User: Which surface of the target does the binder cover? The target is a helix-turn-helix protein from Bacillales, possibly just one domain of it, and the binder is a nanobody.

Target: MELVKRNWLAELRNDIGLTQEAVAKMAKIERSTYTKAENGYPVRVKTAKSIASVLGVNWTLFFDNNCDLKGQRDVVNHN

Starting nanobody: QVQLVESGGGLVQAGGSLRLSCAASGNLSSTRLVGWYRQTPGSQRELVATITTNSGSNAGNTNYVDSVKGRFTISGDNAKNTVYLQMSSLKPEDTAVYYCNLINYYGYYAKYDSYWGQGTQVTVSS

Backbone model:
């Protein structure tokens, strides 16, 4: 299976000045779990919600196949 | 096109309290992430707390780093476009310049702009 990196996630984190370790600590997950999320590995819904809460985004972005283009996306993230 | 003004810093004795304010003006989106950060000389800026805010609600998701849980509370007042950090039981280790960060989200949350304030000094004497 080919992994598609979640570049939007890494770019957001860097722009707000957080390290991967800082996000992981606030989301109460292991740093390796967070790094896998940026690298396109499957994430559990609970993990996606925890990360999204820290970063202020909709957790459904982790499951949107079109959520990898910087600045312009076709996403379904309305709750 | 968004401006942030922090206020409320100052000198306080250990065990005391301060309330920081981050007042935002300009072209604000309906969904925003506001965070408080702090920095001491020679160190990286560290996150303290975040709140998601929405123009239709004062309630939002909050997150705190472990070192401030139970002592600091982040809250918002959307009518004033202001986010607060209530700091209680202050310790000398809390001495730092505190910065406010605001992320404006657009469209489907994939596009955003990031804004920083100038910082406000908090000094906690022992």
């Amino acid at each position: 299976m080919e992994l598609v990196k979640r570049n939007w996630l890494a770019e957001l984190r860097n722009d707000i000045g957080l390290t991967q370790e800082a996000v992981a600590k606030m989301a109460k997950i292991e740093r390796s779990t967070y790094t896998k999320a940026e690298n396109g590995y499957p994430v559990r819904v609970k993990t996606a919600k925890s990360i999204a809460s820290v970063l202020g985004v909709n957790w459904t972005l982790f499951f949107d196949n079109n959520c990898d283009l910087k600045g312009q996306r076709d996403v379904v993230n309305h709750n | 096109q968004v401006q942030l003004v922090e206020s409320g810093g100052g000198l306080v004795q250990a065990g005391g309290s301060l309330r920081l304010s981050c007042a935002a003006s300009g072209n604000l989106s309906s969904t925003r992430l506001v965070g408080w950060y702090r920095q001491t000389p020679g160190s990286q800026r560290e996150l303290v707390a975040t709140i998601t805010t929405n123009s239709g609600s004062n309630a939002g998701n909050t997150n705190y780093v472990d070192s401030v849980k139970g002592r600091f509370t982040i809250s918002g007042d959307n009518a004033k476009n202001t986010v607060y950090l209530q700091m209680s039981s202050l310790k000398p280790e809390d001495t730092a310049v505190y910065y406010c960060n605001l992320i404006n989200y657009y469209g489907y949350y994939a596009k955003y702009d990031s804004y920083w304030g100038q910082g406000t000094q908090v000094t906690v004497s022992s």

Reply: The modelled site is largely helical. It includes the target's W8, E11, L12, D15 and I16, the loop residues G17 and L18, then K25 and M26, and much of the stretch from S53 to C67. The starting nanobody has no reliably predicted placement on the target. All structures and outcomes here come from computation, not from laboratory measurement.

Each step is compared with the parent sequence, the best design up to that point. Mutations are in the nanobody, numbered sequentially along its chain.

User: What does Y to R at position 108, in CDR3, do?

Reply: Without a dependable pose, Y108 has no known partners. The mutation is computed to be neutral, and the placement stays uncertain, so the parent sequence is unchanged.

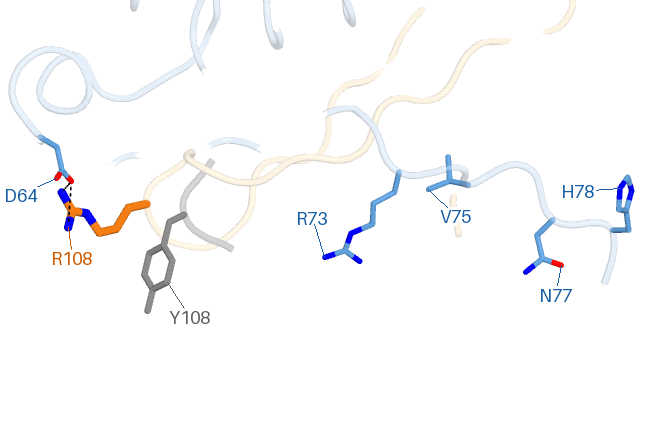
Y to R at position 108 near the target's D64, R73 and H78, with the old side chain gray, the new one orange and target residues blue. Here and below, any dashes link polar atoms that lie close in one sampled model; only those that persist from model to model count as bonds in the text.

User: And Y to V at the same position?

Reply: The tyrosine's contacts are still undefined. Valine also makes no appreciable computed difference and leaves the pose unresolved. It is not kept.

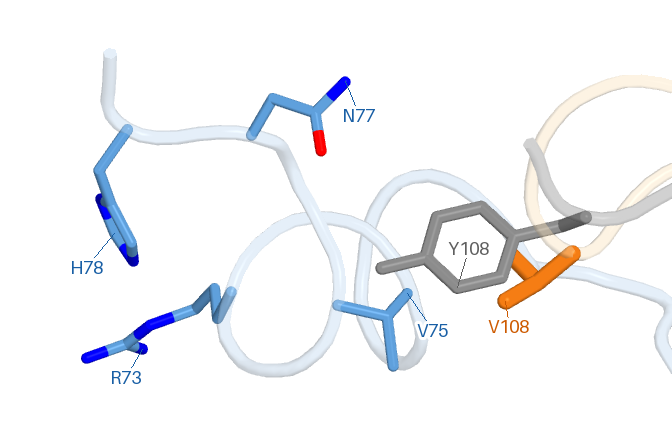
Y to V at position 108, with the target's R73, V75, N77 and H78.

User: What about A to P at position 110?

Reply: A110, also in CDR3, has no assignable contacts either. This mutation is computed to be favorable and enters the parent sequence. A credible pose emerges, with P110 resting against the target's W8. Proline restricts the backbone and often sits well against aromatic rings, so it may both shape the loop and supply a contact.

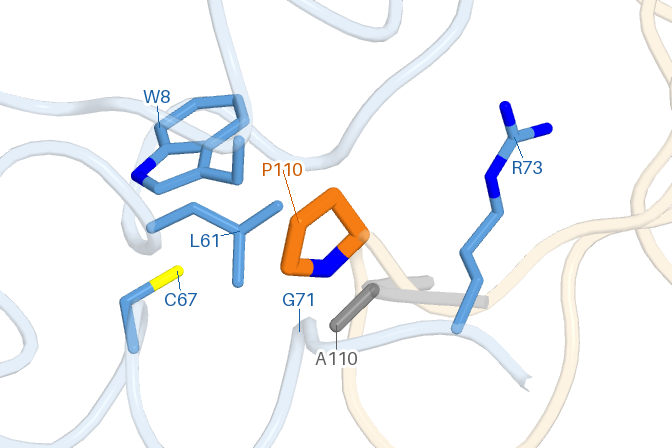
A to P at position 110, with the target's W8, L61 and C67.

User: How does L to I at position 33 fare?

Reply: L33, in CDR1, lies against the target's I16 and L55. The swap is computed to be unfavorable and is dropped. The pose becomes uncertain again. Isoleucine is just as hydrophobic but branches closer to the backbone, which suggests that shape matters here.

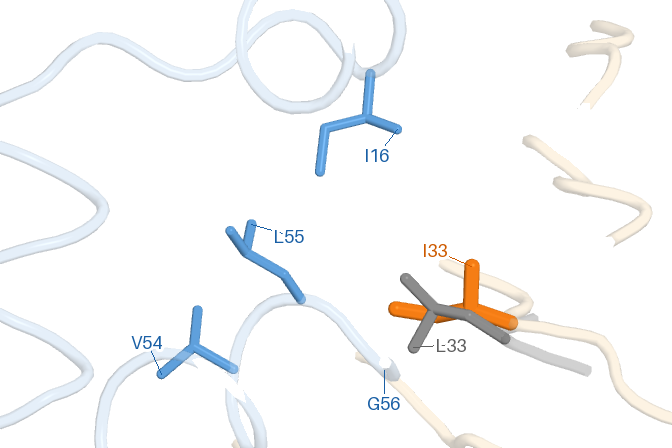
L to I at position 33, with the target's I16, V54 and L55.

User: What happens with Y to N at position 105?

Reply: This CDR3 tyrosine contacts the target's L12, G56 and V57 and hydrogen-bonds to the backbone of L55. Asparagine is computed to be unfavorable, so Y105 stays. No reliable pose remains, probably because a short amide cannot replace the ring's nonpolar surface or reach as far as its hydroxyl.

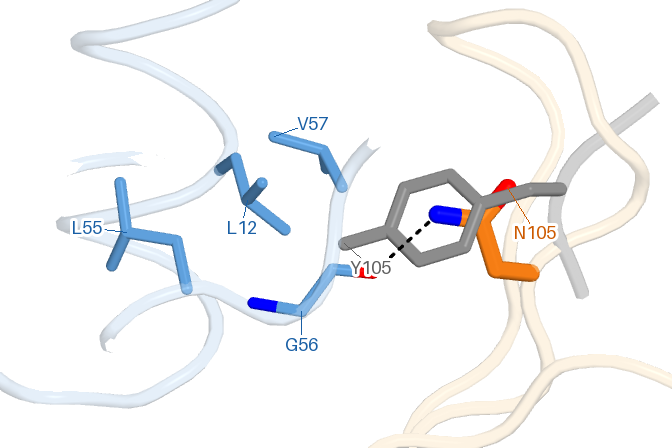
Y to N at position 105, with the target's L12, L55, G56 and V57.

User: And Y to V at position 112?

Reply: Y112, in CDR3, lies along the target's L12 and D15, hydrogen-bonding to D15 and to the backbone of E11 and L12. The computed effect is unfavorable, and valine is rejected. The placement turns doubtful, plausibly because valine is short and has no side-chain group for hydrogen bonding.

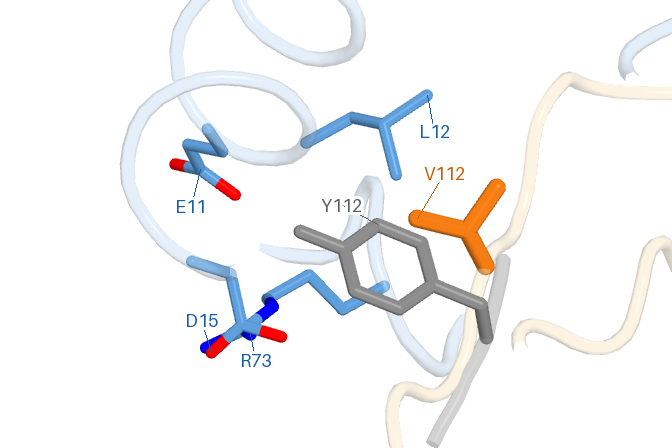
Y to V at position 112, with the target's E11, L12 and D15.

User: What about Y to L there?

Reply: The same tyrosine contacts with E11, L12 and D15 are at stake. Leucine too is computed to be unfavorable and is discarded. Again the pose is unresolved, so a larger aliphatic group seems no substitute for a ring with a hydroxyl.

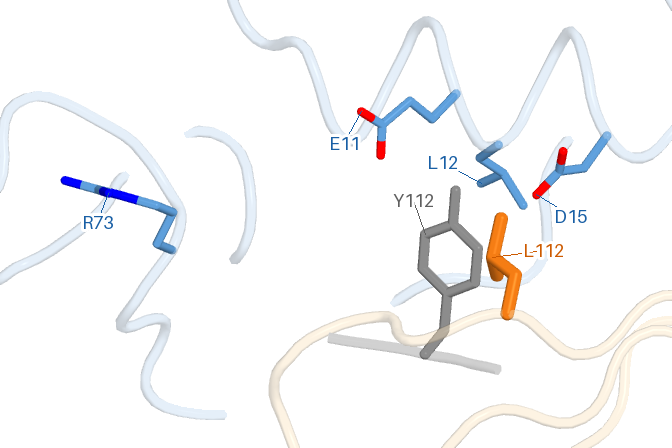
Y to L at position 112, with the target's E11, L12 and D15.

User: What does P to S at position 110 do?

Reply: P110 sits against the target's W8. Serine is computed to be unfavorable, and proline remains. As with alanine, there is no trustworthy pose, consistent with the loop needing proline's rigidity or its ring.

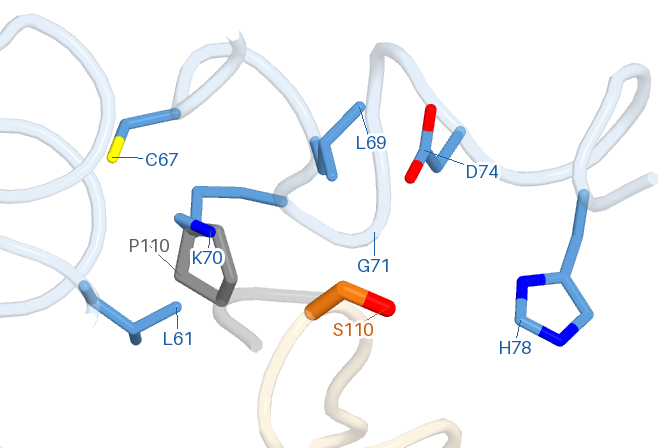
P to S at position 110, with the target's L61, C67 and L69.

User: How does Y to R at position 108 fare in the current parent sequence?

Reply: Here Y108 only grazes the target's D64. The result is computed to be neutral, so tyrosine stays. Arginine brushes the target's L61, while the nanobody's N63 loses contact with the target's M26. Position 108 appears peripheral.

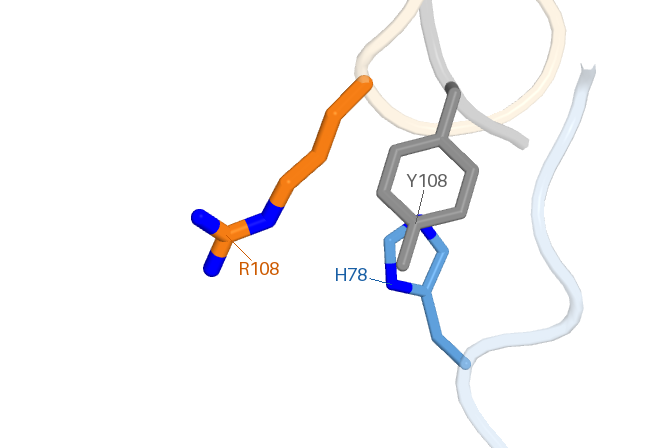
Y to R at position 108 near the target's H78, with the old binder laid onto the new pose.

User: What about T to V at position 52?

Reply: T52, in CDR2, makes only glancing contact with the target's S53 and G56. The mutation is computed to be strongly favorable and joins the parent sequence. V52 settles against G56. Elsewhere, the nanobody's N61 trades its hydrogen bond to S53 for close packing, and its Y108 gains a hydrogen bond to D64. Valine replaces threonine's hydroxyl with a methyl, which probably suits the backbone surface exposed at a glycine and avoids burying an unpaired polar group.

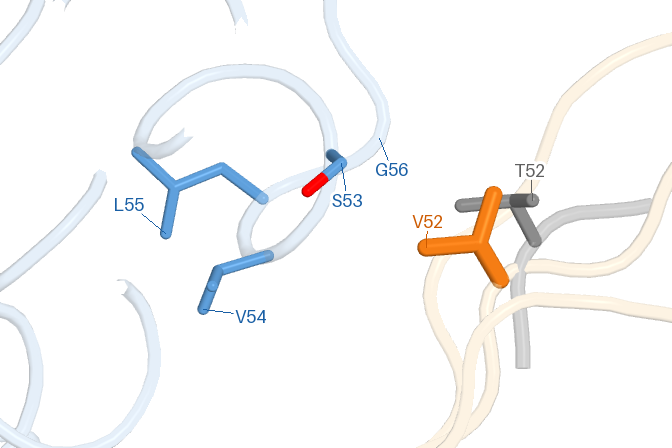
T to V at position 52, with the target's S53, V54, L55 and G56.

User: And Y to G at position 112?

Reply: Y112 still contacts the target's L12 and D15 and makes its hydrogen bonds along that helix. Glycine is computed to be strongly unfavorable and is not adopted. The pose loses its definition even with V52 present, presumably because all the side-chain interactions vanish and the loop becomes more flexible.

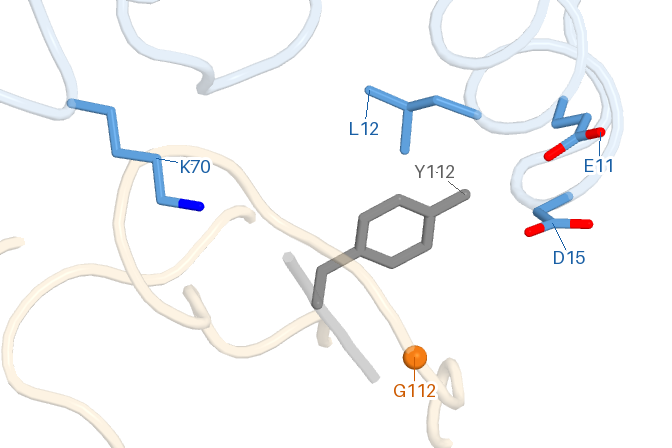
Y to G at position 112, with the target's E11, L12 and D15.

User: What does K to R at position 111 do?

Reply: K111, in CDR3, has no persistent partner on the target. The computed outcome is essentially unchanged, and lysine stays. Arginine finds no lasting partner either. The nanobody's Y108 loses its hold on D64, apparently at little cost.

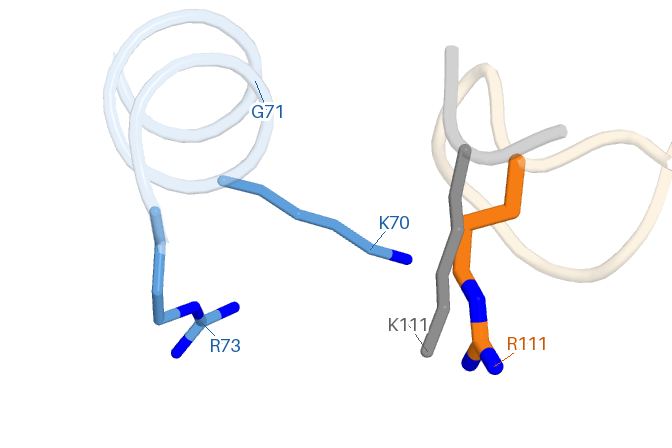
K to R at position 111, with the target's K70, G71 and R73.

User: What about Y to D at position 108?

Reply: Y108 now hydrogen-bonds to the target's D64 and lies against D64 and R73. Aspartate is computed to be neutral and is not carried forward. It merely skims L61, so the tyrosine's contacts seem dispensable.

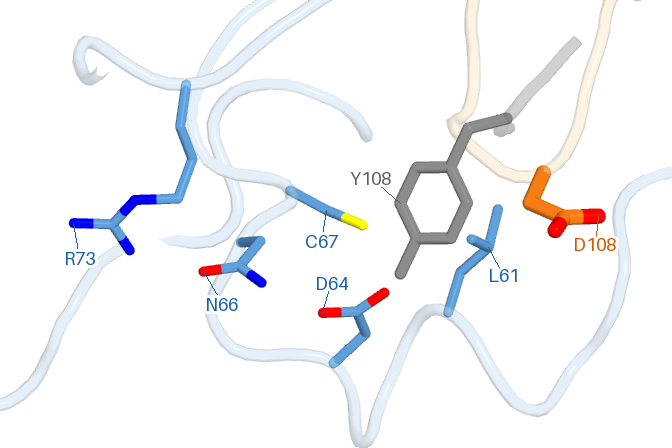
Y to D at position 108, with the target's L61, D64 and R73.

User: And L to H at position 33?

Reply: L33 rests against the target's I16 and L55. Histidine is computed to be unfavorable, so leucine is retained. H33 keeps both contacts and adds a hydrogen bond to the backbone of V54. The nanobody's N61 regains its bond to S53, while Y108 leaves D64. These contacts do not readily explain the result, though with isoleucine also faring worse, leucine's combination of shape and hydrophobicity may fit best.

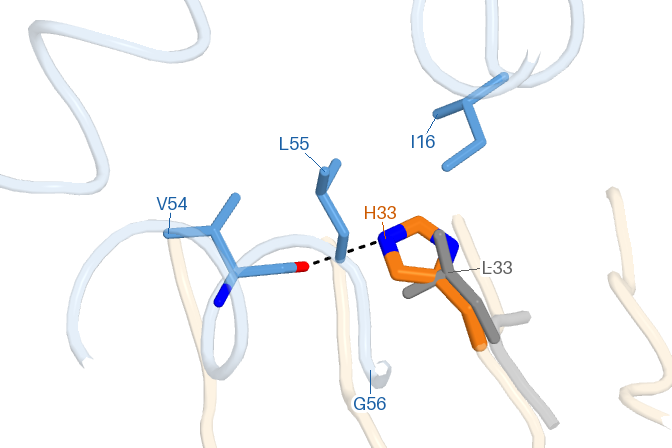
L to H at position 33, with the target's I16, V54 and L55.

User: How does Y to I at position 109 fare?

Reply: Y109, in CDR3, lightly touches the target's L61 and C67. The mutation is computed to be neutral, leaving the parent sequence as it is. Isoleucine nestles against V57 and L61, but that added packing brings no clear benefit.

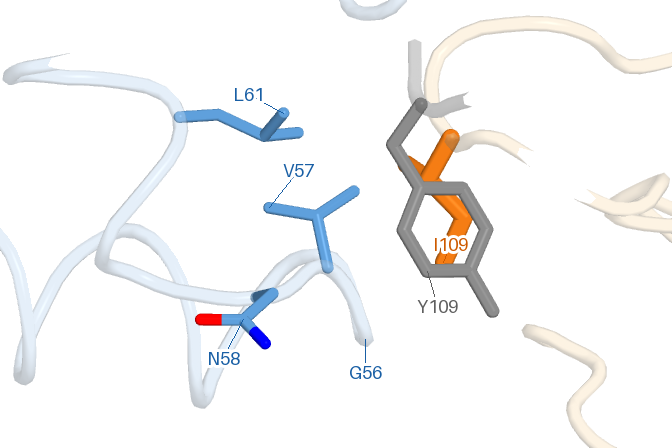
Y to I at position 109, with the target's V57, N58 and L61.

User: What happens with P to L at position 110?

Reply: In this parent sequence, P110 contacts the target's W8 and L61. Leucine is computed to be unfavorable and is set aside. It touches both residues, but the pose shifts and the nanobody's Y108 parts from D64. Since alanine, serine and leucine all trail proline, its backbone constraint probably matters beyond hydrophobic contact.

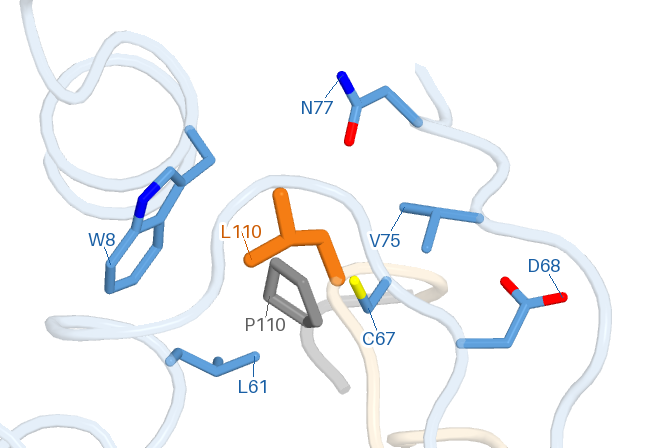
P to L at position 110, with the target's W8, L61 and C67.

User: And I to F at position 103?

Reply: I103, in CDR3, contacts the target's I16. Phenylalanine is computed to be favorable and is kept. Its ring spans L12, D15 and I16. The pose shifts: the nanobody's N61 hydrogen-bonds to S53 again, L33 leaves I16, and Y108 no longer lies against D64. Broader coverage of the helix likely outweighs those losses.

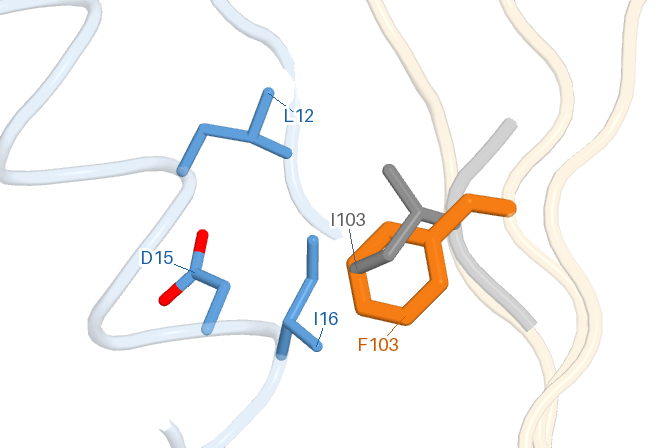
I to F at position 103, with the target's L12, D15 and I16.

User: Which design is best overall?

Reply: The one carrying A to P at position 110, T to V at position 52 and I to F at position 103. It is computed to be far more favorable than the start, and its interface is predicted with confidence.

Final nanobody: QVQLVESGGGLVQAGGSLRLSCAASGNLSSTRLVGWYRQTPGSQRELVATIVTNSGSNAGNTNYVDSVKGRFTISGDNAKNTVYLQMSSLKPEDTAVYYCNLFNYYGYYPKYDSYWGQGTQVTVSS

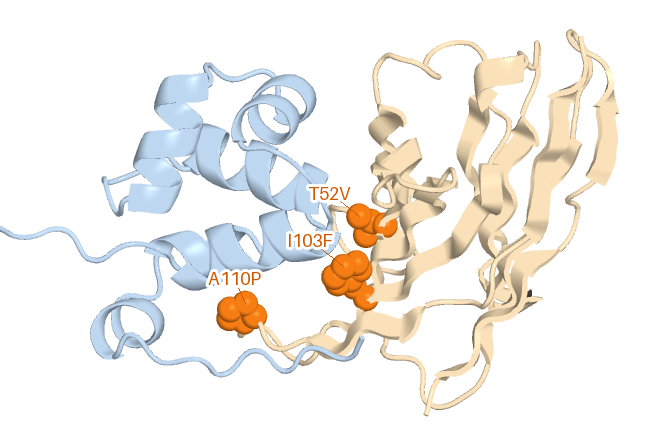
The whole final complex, with the target pale blue, the binder pale orange and the side chains that differ from the start as orange spheres.

User: What does this target want from a binder?

Reply: The predictions favor aromatic side chains over the target's L12, D15 and I16. The nanobody's F103 covers that patch, Y112 adds a hydrogen bond to D15, and Y105 reaches from L12 to G56 and V57 while bonding to the backbone of L55. They also favor proline at position 110 against W8, L61 and C67, a small nonpolar valine at 52 against G56, and leucine at 33 against L55.

The framework contributes too, although no step tests it. Its Y37 touches the target's I16 and bonds to its backbone, L47 meets L18, N61 bonds to S53, N63 meets M26, and D66 forms a salt bridge with K25.

Positions 108, 109 and 111 appear tolerant of the substitutions tried. The predictions argue against smaller, nonaromatic residues at 105 and 112, replacing proline at 110, threonine at 52, and isoleucine or histidine at 33, even where the newcomer adds a hydrogen bond.